# Side-chain swaps in a minibinder for a fungal DUF1917 protein

The target is a DUF1917-domain-containing protein from Fungi incertae sedis.

Target sequence: MTYISKLAMSTSGTAKVSIPTQTFDTYWLWAKSPSKDFVSGPRTGKWMLFYDKSVLDDKWAAVKRLVEQDLLGGVAKCSTAMENPNATSSKSGVIIVYTPDYQDEEDVYRIAAILHEKLDYKKPMYYKTDEQTYAGAYRKTGSTKNHIYRYPPG

Starting binder: YDDDYYNEYAAEKLSLKVILNRLKKEYGKSLSDFKSVDEFIAFMKKIGTDAPEDFVFRKIVEEFMKKQ

All structures and binding outcomes here are computed predictions, not measurements.

## Y6→F

The binder's Y6, in its N-terminal loop, rests against the target's W28, F50 and V94. With Y6→F, predicted binding improves, and this candidate becomes the working design. The pose shifts, but F6 keeps the same partners. This patch is largely nonpolar, so it probably suits a ring with no hydroxyl to bury.

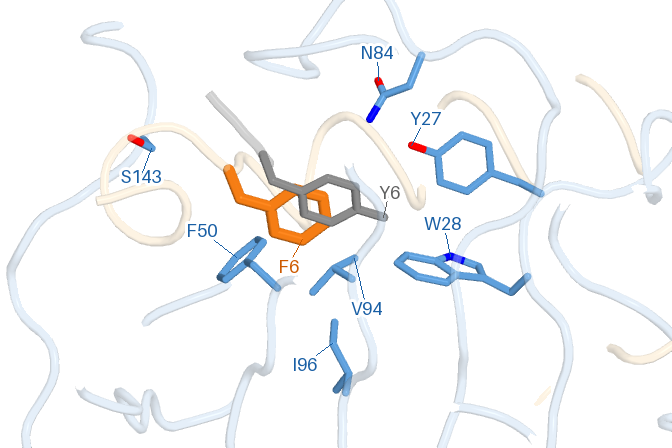
Y6→F near the target's W28, F50 and V94, with the old side chain gray, the new one orange and target residues blue. Dashes in these pictures mark polar contacts in a single prediction; the text counts only contacts that most of the models share.

## S15→N and F55→A

In the binder, S15 of helix 1 grazes the target's Y27 and W28. F55 of helix 3 lies across target residues S40, G41, P42, D130 and E131. The call on this pair is weaker predicted binding than the working design. N15 leans on Y27, while A55 holds only S40, keeping the backbone hydrogen bond there. Losing the ring's broad footprint is the likelier cause.

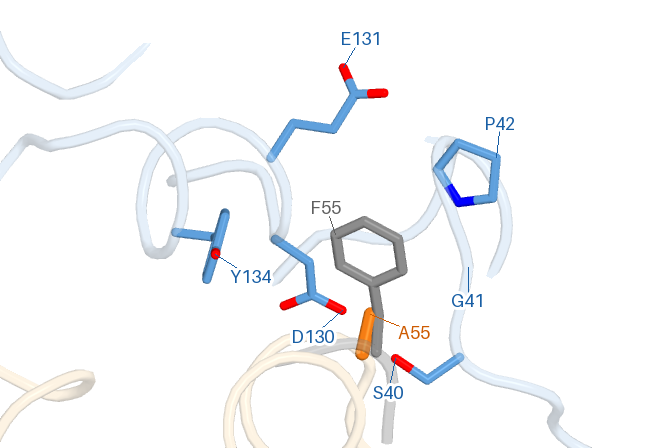
F55→A beside the target's S40, G41, P42, D130 and E131.

## D2→E, F6→Y, D50→Y and F55→I

The binder's D2 has no steady partner, and its loop residue D50 touches the target's W30. F6 and F55 sit on the patches just described. Following these swaps, the binder is expected to bind less tightly. In a shifted pose, Y50 adds the target's K32, but I55 loses its packing on S40, G41, P42 and E131. That loss and the restored hydroxyl at position 6 could both contribute.

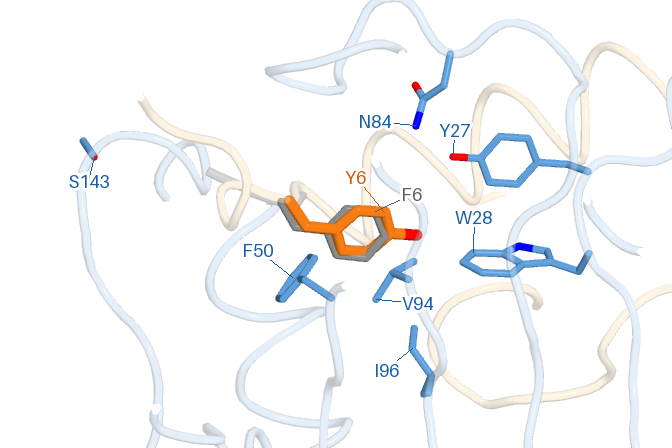
F6→Y among the target's W28, F50, V94 and I96.

## P52→M

The binder's loop residue P52 lies against the target's W30. In the P52→M variant, modelled recognition is about the same, and the swap is not kept. M52 finds no steady partner, so the proline's contact seems dispensable.

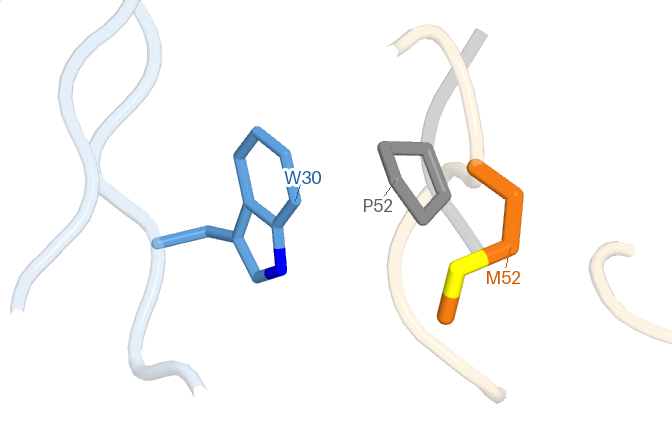
P52→M next to the target's W30.

## N7→F, A11→L, F55→Q and V56→M

The binder's N7 brushes the target's S143, A11 touches Y27, and V56, next to the F55 ring, meets D130 and T133. With these swaps, predicted binding weakens sharply. The pose moves, and F7 settles on the target's S79, A87 and V94 while F6 loses its patch. L11 gains contacts, but Q55 keeps only G41 and M56 only T133. The added bulk apparently cannot make up for disturbing both aromatic anchors.

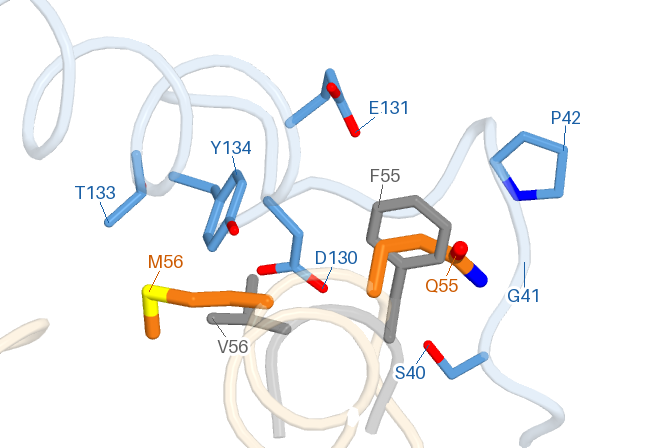
F55→Q and V56→M near the target's S40, G41, P42, D130 and T133.

## Y1→L and E12→Y

The binder's Y1 has no steady contact. E12, in helix 1, packs against and hydrogen-bonds to the target's W28, and forms a salt bridge with K77. Here the prediction is weaker binding. The pose shifts, L1 stays free, and Y12 hydrogen-bonds to the target's K77 and Y98. A neutral hydroxyl is probably a poor substitute for a carboxylate between lysine and tryptophan.

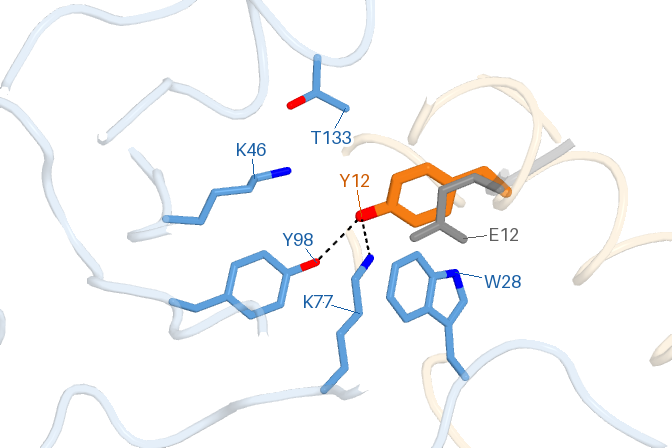
E12→Y near the target's W28, K77 and Y98.

## Y1→H, D3→E and T49→N

Of these binder loop residues, only D3 has steady partners, the target's F50 and Y126. Following the swaps, the binder is predicted to bind more tightly, and all three enter the working design. The longer E3 also reaches the target's T144, and F6 picks up I96, while H1 and N49 stay free. The extra reach may help, though no swap is tested alone.

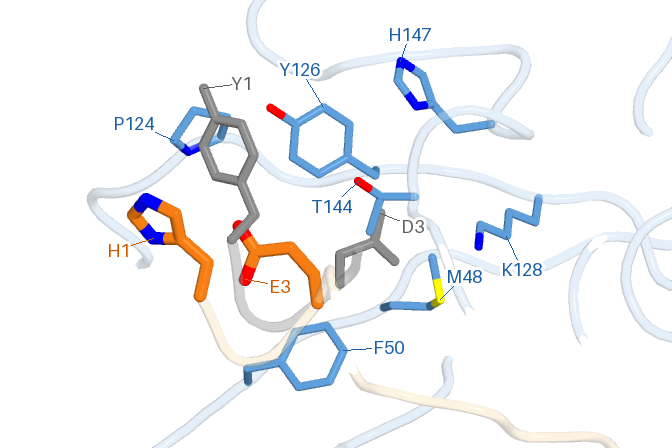
D3→E and Y1→H near the target's F50, Y126 and T144.

## E8→S, A11→S and L14→G

All three lie in binder helix 1. E8 forms salt bridges with the target's K46 and K77 and touches T133. A11 by now only skims the surface, and L14 rests on the target's Y27 and P85. In this variant, computed recognition is far poorer. The pose shifts and the new residues hardly touch the target. Serine looks too short to reach the lysines, and glycine may also loosen the helix.

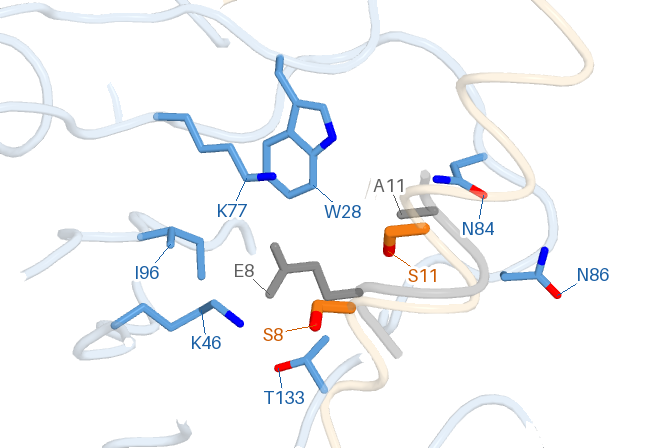
E8→S and A11→S near the target's W28, K46, K77, N84 and T133.

## E8→K and L14→D

This candidate again replaces the binder's lysine-paired E8 and its L14 on Y27 and P85. With both charges changed, predicted binding drops steeply. K8 lies along the target's K46, I96 and T133, close to the positive K77, so repulsion is a plausible cause. D14 trades the leucine's partners for N84 and a hydrogen bond to N86.

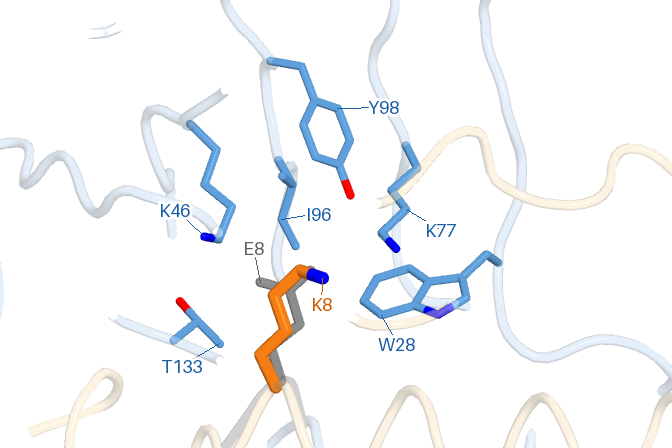
E8→K near the target's K46, K77, I96 and T133.

## E8→Q, L14→A, E53→N and F55→Y

The binder's E8 and L14 start from those same contacts. Its loop residue E53 grazes the target's V39 and S40, and F55 covers S40 through P42 and D130. The call is stronger predicted binding, and all four swaps are carried forward.

Q8 hydrogen-bonds to the target's K46, N53 meets W30, and Y55 preserves the ring's footprint. The binder's D54 now pairs with K77, and A11 gains a backbone hydrogen bond to N84. Credit cannot be divided, but A14 hardly touches the target, so neither the leucine nor the charge at position 8 appears essential.

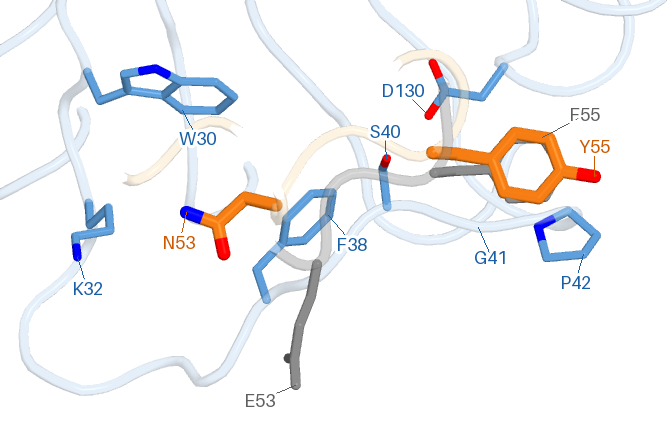
F55→Y and E53→N near the target's W30, S40, G41, P42 and D130.

## E12→Q, V18→G and R58→L

The binder's E12 holds the target's W28 and K77, and V18, further along helix 1, touches M82. R58 in helix 3 hydrogen-bonds to the backbone of the target's S40. Following these swaps, the binder is expected to bind far less tightly. No reliable pose emerges, so there are no new contacts to read. A lost charge, a glycine in the helix and a lost hydrogen-bond donor are all suspects.

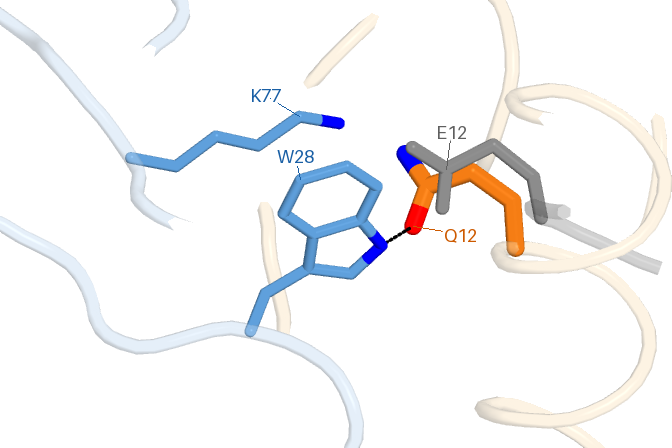
E12→Q beside the target's W28 and K77.

## I47→L and P52→A

Neither the binder's I47, in helix 2, nor P52 has a steady partner at this stage. In this variant, predicted recognition is better, and it becomes the working design. L47 just brushes the target's I4 and L7, and A52 stays free. The binder's V56 regains D130, but other contacts go, including the D54 salt bridge. The contacts do not explain the gain.

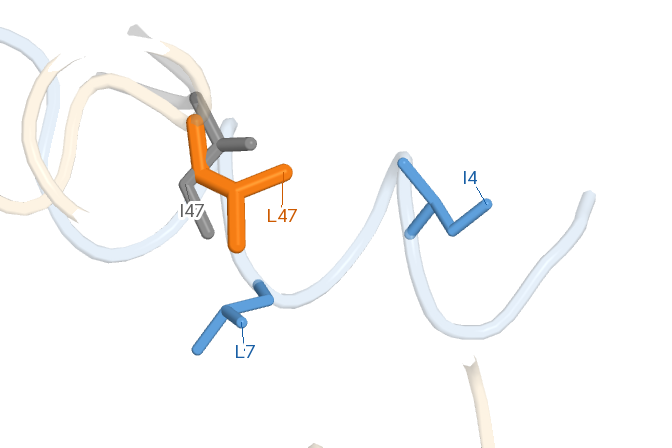
I47→L near the target's I4 and L7.

## H1→Y, K24→E and M65→F

The binder's H1, K24 in helix 1 and M65 in helix 3 all lack steady contacts. With these swaps, predicted binding holds steady, and the working design stands. In a shifted pose, Y1 lies on the target's S79, A87 and V94 and hydrogen-bonds to N84, S89 and S92. Meanwhile the binder's D2, E3 and F6 lose S92, Y126 and A87 respectively, so the loop seems merely to exchange contacts.

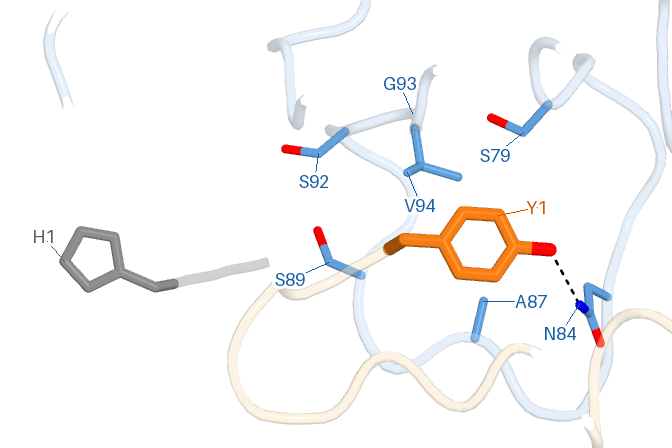
H1→Y near the target's S79, N84, A87, S89, S92 and V94, with the old binder laid onto the new pose.

## Y5→K and D50→Q

The binder's Y5 skims the target's N86 and A87, while D50 touches W30 and forms a salt bridge with K32. The prediction is essentially unchanged binding, and neither swap is kept. K5 only grazes N86, and Q50 retains W30 but loses K32. That salt bridge may be worth little, or small gains elsewhere may offset it.

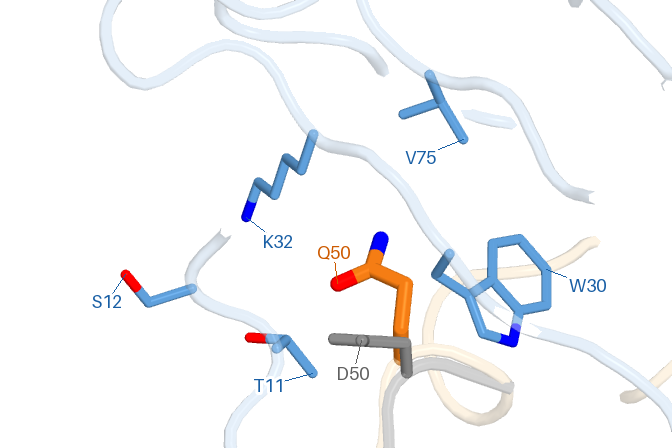
D50→Q beside the target's W30 and K32.

## H1→Y and M44→L

Neither the binder's H1 nor M44, in helix 2, touches the target steadily. Following this pair, the binder is predicted to bind less tightly. The pose shifts, and Y1 again reaches the target's S79, V94 and S92 as its neighbours lose the same contacts as before. L44 makes none. Since Y1 was tolerated earlier, L44 may disturb the binder's own packing, although Y1 also has a poorer hold here.

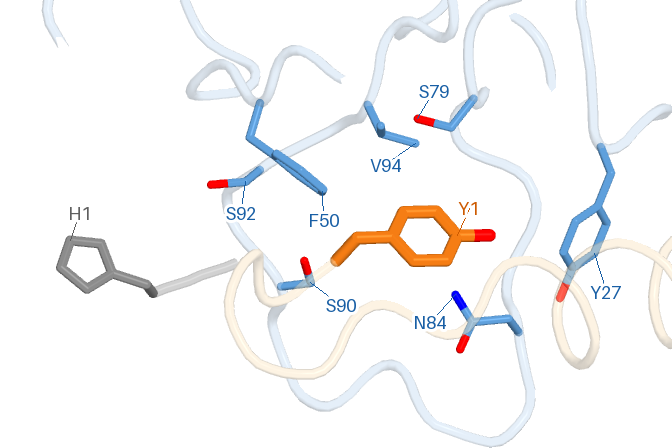
H1→Y near the target's S79, S92 and V94, with the old binder laid onto the new pose.

## Y5→K

The binder's Y5, lightly touching the target's N86 and A87, is now swapped alone. In the Y5→K variant, modelled recognition is intact, and the working design stays. K5 has no steady partner, suggesting that this side chain contributes little.

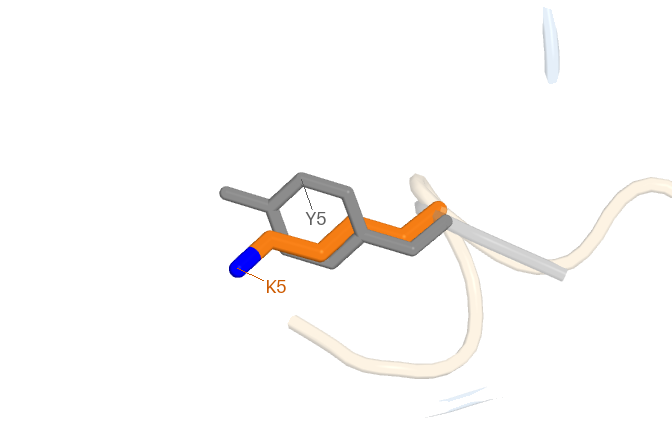
Y5→K, with no target residue close enough to be drawn.

## Q8→E, M44→L and D50→Q

The binder's Q8 hydrogen-bonds to the target's K46 and Y98 and touches T133. M44 is free of the target, and D50 pairs with K32. With these swaps, predicted binding weakens greatly. E8 recovers both lysine salt bridges but sits near the target's negative D130. L44 touches L7, Q50 loses K32, and the binder's E3 leaves F50 and Y126. Repulsion from D130 may matter, but earlier working designs carried E8, and L44 has already accompanied a decline.

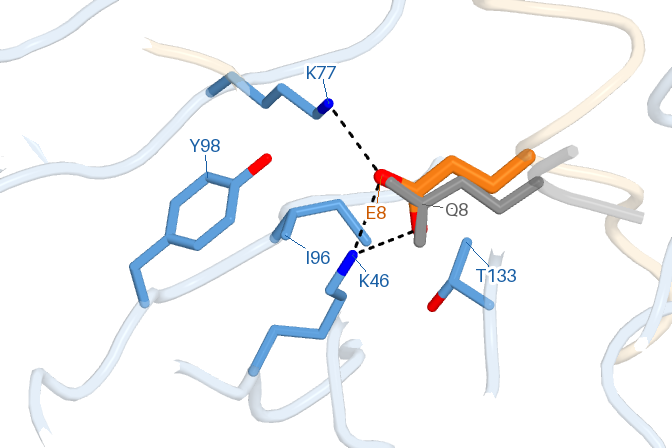
Q8→E among the target's K46, K77, Y98 and T133.

## The final design

The best design is the candidate that added I47→L and P52→A. It also carries Y1→H, D3→E, Y6→F, E8→Q, L14→A, T49→N, E53→N and F55→Y. It is predicted to bind far better than the start, with a confidently modelled interface.

Final binder: HDEDYFNQYAAEKASLKVILNRLKKEYGKSLSDFKSVDEFIAFMKKLGNDAANDYVFRKIVEEFMKKQ

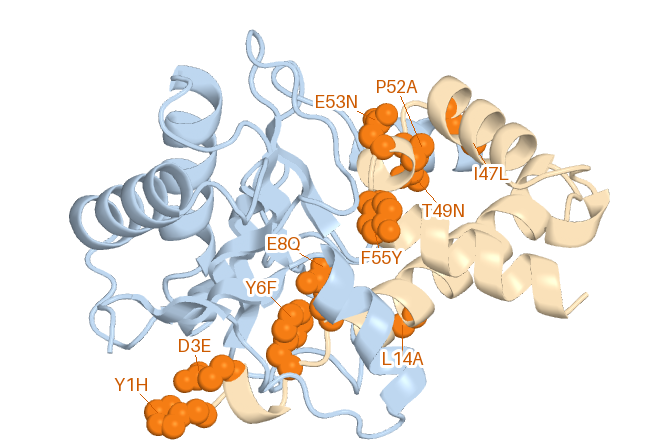
The final complex, with the target pale blue, the binder pale orange and side chains that differ from the start as orange spheres.

## What this target wants

The predictions favor two aromatic anchors on the binder. Position 6 does best as phenylalanine, against the target's M48, F50, A87, V94 and I96. Position 55 suits tyrosine or phenylalanine, lying across the target's S40, G41, P42 and D130. Every candidate with a nonaromatic residue there fared worse, though each had other swaps.

Between the anchors, the predictions favor a long polar side chain at binder position 8, with glutamine bonding to the target's K46 and Y98. They also favor glutamate at 12, for W28 and K77. Around the edge, the binder's E3 meets F50 and Y126, Y9 and K59 meet Y134, V18 meets M82, and V56 meets T133. Binder positions 5 and 52 appear tolerant.

The swaps to avoid, mostly judged in combination, are serine or lysine at 8, loss of the charge at 12, glycine in helix 1 and leucine at 44. Extra contacts from bulky residues bring no predicted gain when they displace those the N-terminal loop already makes.